# Side-chain swaps in a nanobody against TusB

The target is sulfurtransferase complex subunit TusB from Saccharospirillum.

Target sequence: MAFLTLTQPPTPRQLALFHVWLTSEDRLLLREDARVMIWQPNPTEAQGYIRESDAQALGGERHPDWALINDADWVEMTQQQHPVVTW

Starting nanobody, numbered sequentially along the chain: QVQLQESGGGLVQAGGSLRLSCAASGYISGAKGMGWYRQAPGKEREFVAAILSSGSTYYADSVKGRFTISRDNAKNTVYLQMNSLKPEDTAVYYCAALYKDGRSRRYWGQGTQVTVSS

Here is the predicted structure of the unmutated complex.
Amino acid sequence: MAFLTLTQPPTPRQLALFHVWLTSEDRLLLREDARVMIWQPNPTEAQGYIRESDAQALGGERHPDWALINDADWVEMTQQQHPVVTW
Amino acid sequence: QVQLQESGGGLVQAGGSLRLSCAASGYISGAKGMGWYRQAPGKEREFVAAILSSGSTYYADSVKGRFTISRDNAKNTVYLQMNSLKPEDTAVYYCAALYKDGRSRRYWGQGTQVTVSS
């Protein structure tokens, strides 16, 4: 299991890597420019997340593949589970 | 159970080269890919490179053109050739392997220190 943060929408090449490299036990947080992905299905096997504050700032509409998470829960999860990876 | 053992780390001057090795042992049926991550002090572990069972290779933008990942299937070993090293490359480098044998499993090595002096 890995916790991954994505800050840009993935390129098609990165998606091909993610298809093989990410598993359903991984968790993927959308940040920064990657937040535009919340209006489309999750293209990976990883469990998708967006912060509650980000979802509200983007108008509240999101595809159901992306679960809301608050900042405290994400910090707690990443402090207890290793590795944490920025992509 | 798969065990990963990294080697080849050390101290090198900026502009220099190192070659890391990661040997996989144990039962390894279902391997889908191997790769490298690195973690500098006080930072999160970041992706460096991967080579998939198809032979496809992937690199982080920060290392493209300088690092080359390769594989020797007969030895169950993956290599990371690191050229034109910079102080920013200083980190513990971790080997990772992905296996899908029933369940998807990602295995990590214990890491090897790479230090690039200016």

Every structure and binding outcome here comes from computation rather than experiment.

## 1. A50T+S104R

The predicted grip of the A50T+S104R variant on the target loosens. In the starting binder, Ala50 in CDR2 grazes target Leu17 and Trp21, while Ser104 in CDR3 rests against target Thr23. The variant cannot be placed reliably, and neither swap can be blamed alone. The starting design remains the current lead.

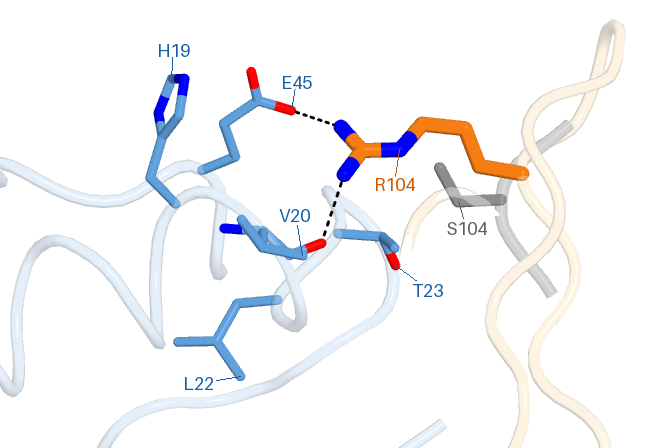
S104R, with the old side chain in gray, the new one in orange, and target His19, Val20, Leu22, Thr23 and Glu45 in blue. Dashes in these pictures mark polar contacts in a single prediction; only those that persist from model to model count as bonds in the text.

## 2. A50P

The model suggests that A50P leaves affinity far lower than before. Alanine's light contact with target Leu17 and Trp21 gives way to an uncertain binding arrangement. Proline restricts the backbone and lacks an amide hydrogen, so it may distort this part of CDR2. The swap is dropped.

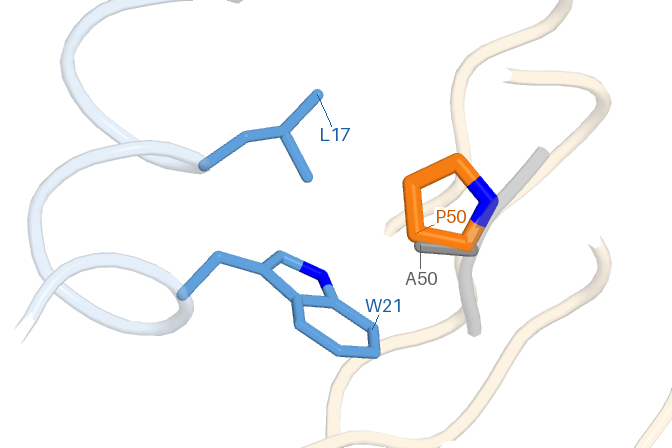
A50P beside target Leu17 and Trp21.

## 3. T57S

Here T57S is examined. Predicted binding is essentially unaffected. Both threonine and serine at this CDR2 position make a backbone hydrogen bond with target Arg13, suggesting that threonine's extra methyl group matters little. Binder Ala96 gains contact with target Trp21 without evident benefit, and the current lead keeps Thr57.

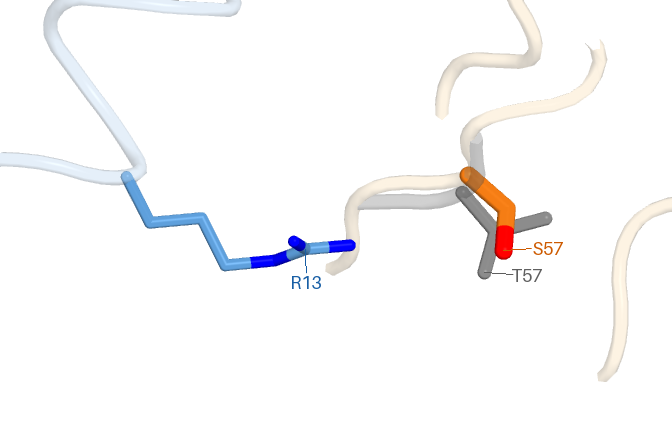
T57S beside target Arg13.

## 4. Y58H

The Y58H variant is predicted to engage the target about as strongly as the current lead does. Like tyrosine, histidine at this CDR2 position lies against target Arg13 and Leu17. A smaller aromatic ring seems sufficient for this helical surface, but the swap is not kept.

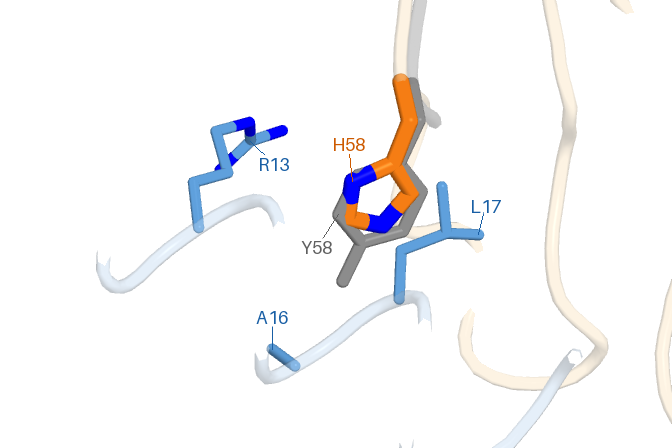
Y58H with target Arg13, Ala16 and Leu17.

## 5. M34Y

The computed grip of the M34Y variant loosens. Binder Met34 in CDR1 only brushes target Trp21, and no dependable complex emerges with tyrosine. This position usually faces a nanobody's core, where a bulky ring could disturb the fold. Met34 stays.

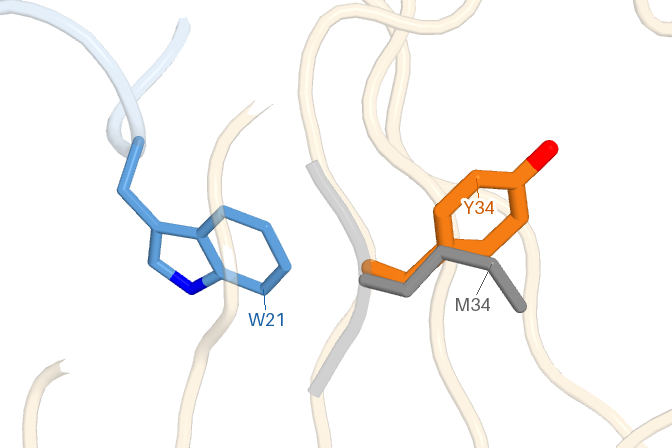
M34Y near target Trp21.

## 6. R106F

The model suggests that R106F leaves affinity much lower than before. Binder Arg106 in CDR3 forms a salt bridge with target Asp26 and a hydrogen bond to the backbone of target Trp21. A phenylalanine side chain can make neither, which probably explains the loss, although the variant's placement is uncertain. Arg106 is retained.

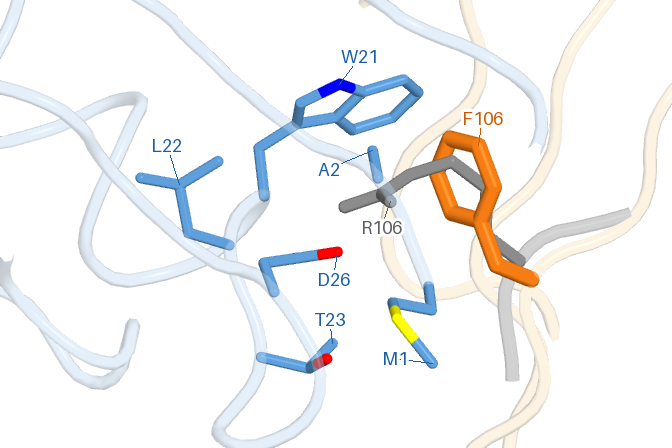
R106F laid onto the earlier design's pose, with target residues including Trp21 and Asp26.

## 7. A50T+T57Y

Here A50T+T57Y is examined. Predicted binding is greatly enhanced, and this CDR2 variant becomes the current lead. Where binder Ala50 hardly reached target Trp21, Thr50 presses against it and forms a hydrogen bond. Binder Tyr57 gives up the backbone hydrogen bond to target Arg13 and finds no stable partner.

Elsewhere in the binder, framework Tyr37 moves its hydrogen bond from target Trp21 to Trp87, Ala96 meets target Trp21, Lys100 bonds to the backbone of target His19, and Leu52 leaves target Leu17. Threonine's hydroxyl and methyl groups plausibly suit tryptophan, which has both polar and nonpolar parts, but the gain belongs to the two swaps together.

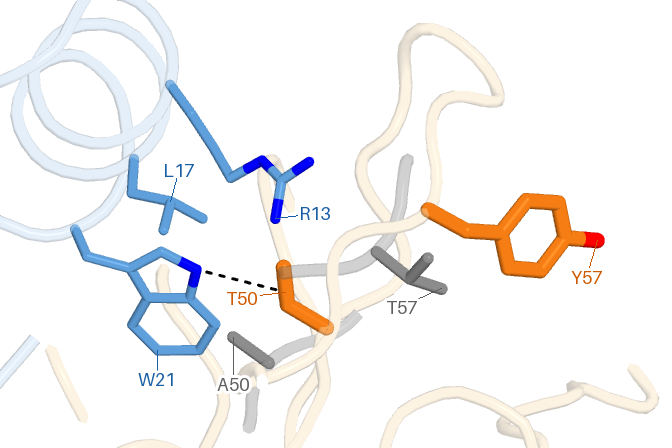
A50T+T57Y with target Arg13, Leu17 and Trp21.

## 8. S104R

The S104R variant is expected to engage the target far less strongly than the current lead does. Binder Ser104 sits against target Thr23, whereas arginine yields no trustworthy arrangement. Its broad guanidinium tip may be hard to accommodate, though the contacts do not establish a cause. The swap is discarded.

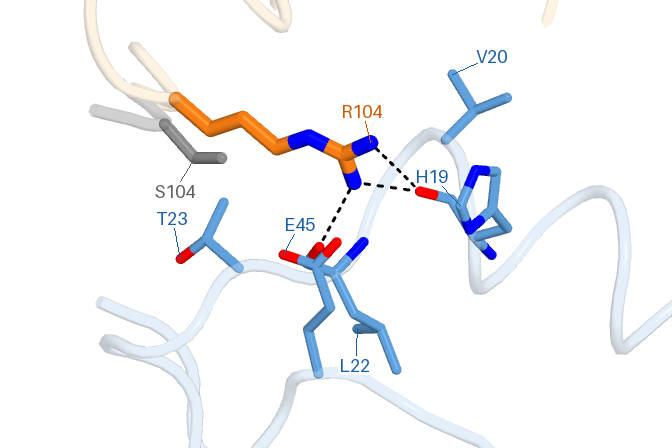
S104R with target His19, Val20, Leu22, Thr23 and Glu45.

## 9. L52V+A97D

The modelled grip of the L52V+A97D variant loosens sharply. Binder Leu52 in CDR2 leans on target Val20, and Ala97 in CDR3 skims target Trp21. Valine may fall short of its partner, or aspartate may bring charge into nonpolar surroundings. With two swaps and no reliable structure, the cause stays open, and neither is kept.

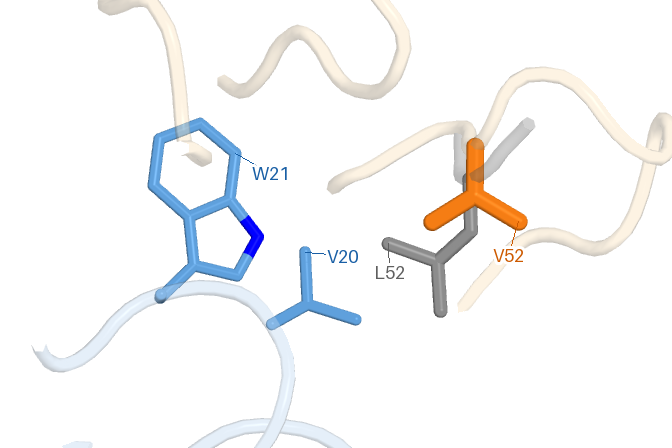
L52V laid onto the earlier design's pose, beside target Val20 and Trp21.

## 10. T50A+A97W

The model suggests that T50A+A97W leaves affinity far below that of the current lead. Restoring alanine removes the hydroxyl and methyl groups that binder Thr50 offers target Trp21, while tryptophan may overcrowd the space held by binder Ala97. Either could contribute, and the complex is too uncertain to tell. Both swaps are dropped.

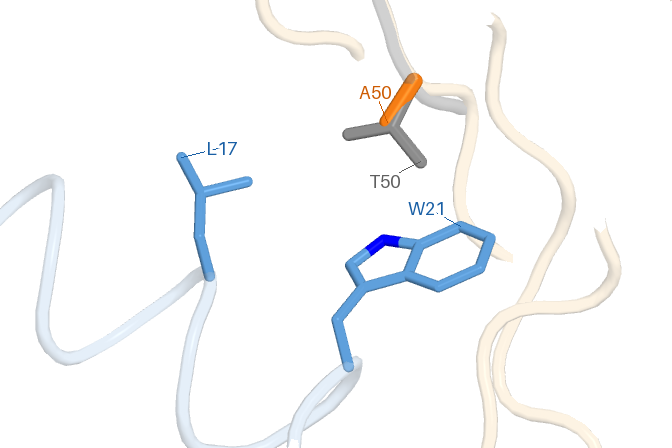
T50A laid onto the earlier design's pose, beside target Leu17 and Trp21.

## 11. G33A

Here G33A is examined. Computed binding is enhanced by it. Binder Gly33 in CDR1 scarcely meets target Val20 and Trp21, but alanine settles against Trp21. The added methyl group probably fills a small gap beside the ring, outweighing the lost hydrogen bond from binder Lys100 to the backbone of target His19. Ala33 joins the current lead.

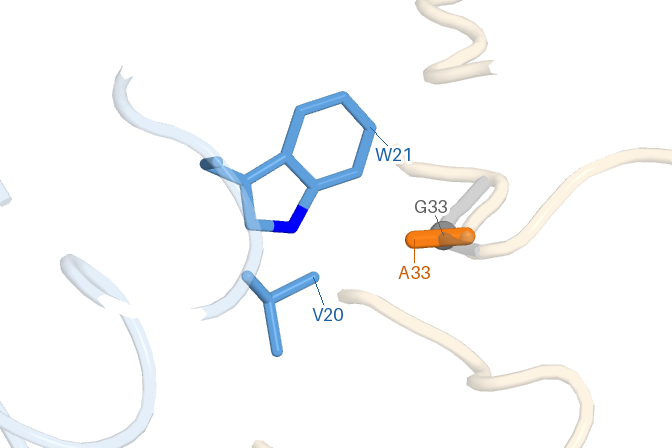
G33A beside target Val20 and Trp21.

## 12. S104N

The S104N variant is predicted to engage the target less strongly than the current lead does. Asparagine touches target Thr23 just as serine does, so the local contact does not explain the decline. Losses elsewhere may: binder Tyr37 no longer rests on target Trp21, binder Glu44 loses its hydrogen bond to target Thr86, and binder Lys100 loses its salt bridge with target Glu45. The swap is set aside.

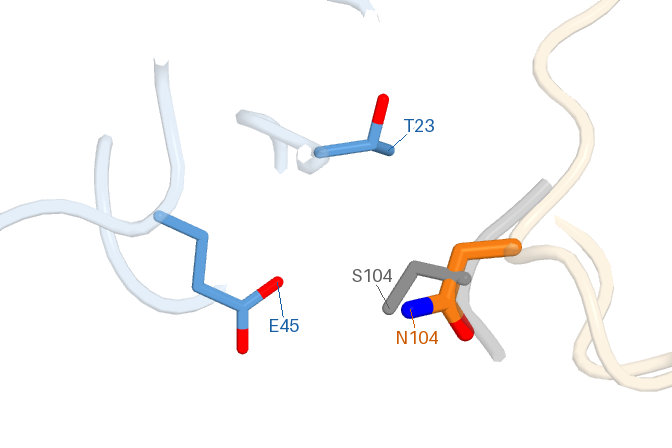
S104N with target Thr23 and Glu45.

## 13. Y58V

The predicted grip of the Y58V variant loosens. In the current lead, Tyr58 covers target Ala16 and Leu17, while valine reaches only Leu17. Since histidine was tolerated in the starting design, a flat ring seems to span this helix better than a short, branched side chain. Tyr58 stays.

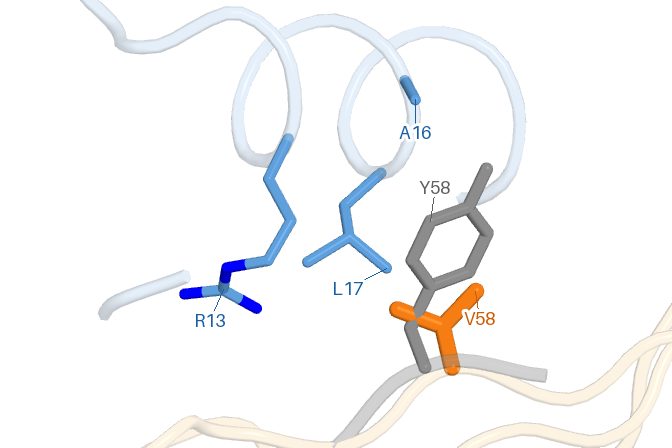
Y58V with target Arg13, Ala16 and Leu17.

## 14. R106H

The model suggests that R106H leaves affinity far lower than before. Binder Arg106 lies along target Trp21, bonds to its backbone and pairs with target Asp26, while the variant has no well-defined placement. Shorter and mostly uncharged at neutral pH, histidine probably cannot fill these roles. The current lead is unchanged.

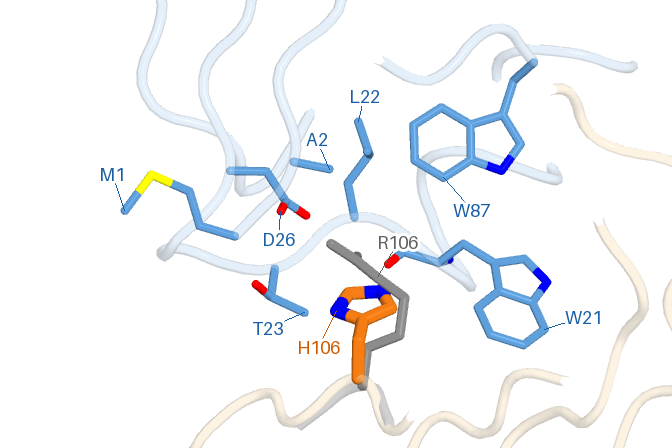
R106H laid onto the earlier design's pose, with target residues including Trp21, Asp26 and Trp87.

## 15. S104K

Here S104K is examined. Predicted binding is enhanced, and the swap is carried forward. Binder Lys104 keeps the contact with target Thr23 and adds hydrogen bonds to the backbone of target His19, Val20 and Leu22. It also lies against target Glu45 and takes over the salt bridge to it from binder Lys100.

Backbone carbonyls exposed at the end of a helix are natural partners for lysine's compact ammonium group. Arginine fared poorly here, albeit in earlier designs, so shape probably matters as well as charge.

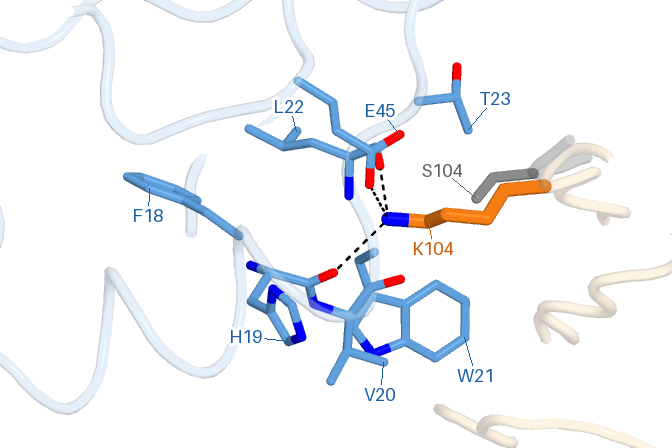
S104K with target residues including His19, Val20, Leu22, Thr23 and Glu45.

## 16. G35V+R106V

The G35V+R106V variant is expected to engage the target much less strongly than the current lead does. Valine cannot reproduce the polar bonds from binder Arg106 to target Trp21 and Asp26. In CDR1, where Gly35 just grazes target Trp21, it may also cause crowding. No credible complex emerges, the two effects cannot be separated, and neither swap is kept.

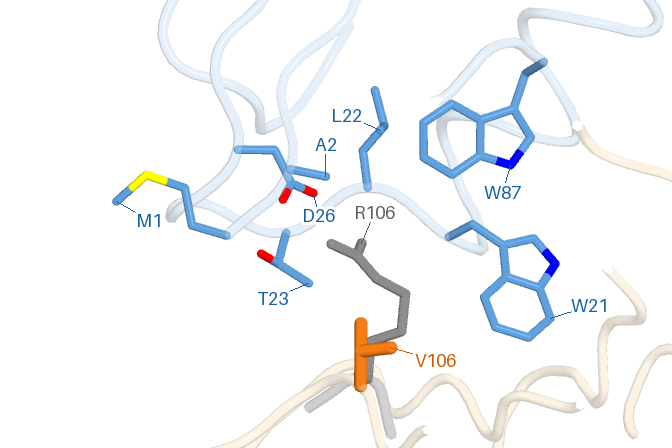
R106V laid onto the earlier design's pose, with target residues including Trp21, Thr23 and Asp26.

## The final design and what TusB wants

The best design carries G33A+A50T+T57Y+S104K. It is predicted to bind far better than the starting nanobody, through a confidently modelled interface.

Final sequence: QVQLQESGGGLVQAGGSLRLSCAASGYISGAKAMGWYRQAPGKEREFVATILSSGSYYYADSVKGRFTISRDNAKNTVYLQMNSLKPEDTAVYYCAALYKDGRKRRYWGQGTQVTVSS

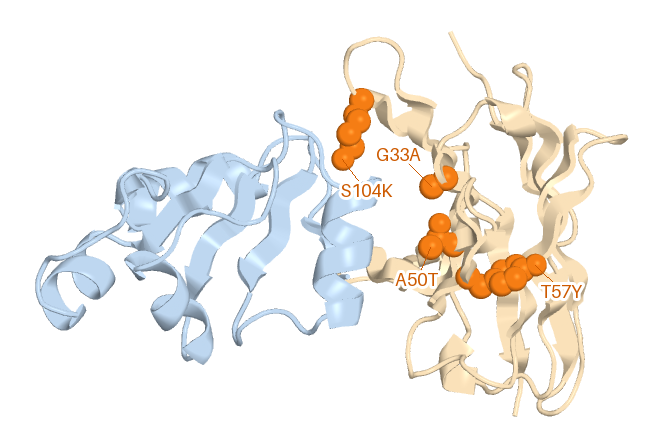
The whole final complex, with the target in pale blue, the binder in pale orange and side chains that differ from the start as orange spheres.

The predictions favor a close fit around target Trp21, supplied by binder Ala33, Tyr37, Thr50, Ala96, Leu98 and Arg106. Small additions suit this region: alanine at position 33, and threonine at 50, whose benefit appears only alongside Tyr57.

In CDR3, they favor particular positive side chains: Lys104 for the target's helix end and Glu45, and Arg106 for target Asp26 and the Trp21 backbone. Along the target helix, they favor a ring at binder position 58, with nonpolar Leu52 covering target Val20. The binder's framework residues Tyr37, Glu44, Arg45 and Phe47 hold target Val84 through Trp87, though alternatives there are untested.

The predictions argue against replacing binder Arg106, and against proline at 50, tyrosine at 34, valine at 58, and arginine or asparagine at 104. Valine at 35 or 52 and aspartate or tryptophan at 97 also look unfavorable, but that evidence comes only from paired swaps.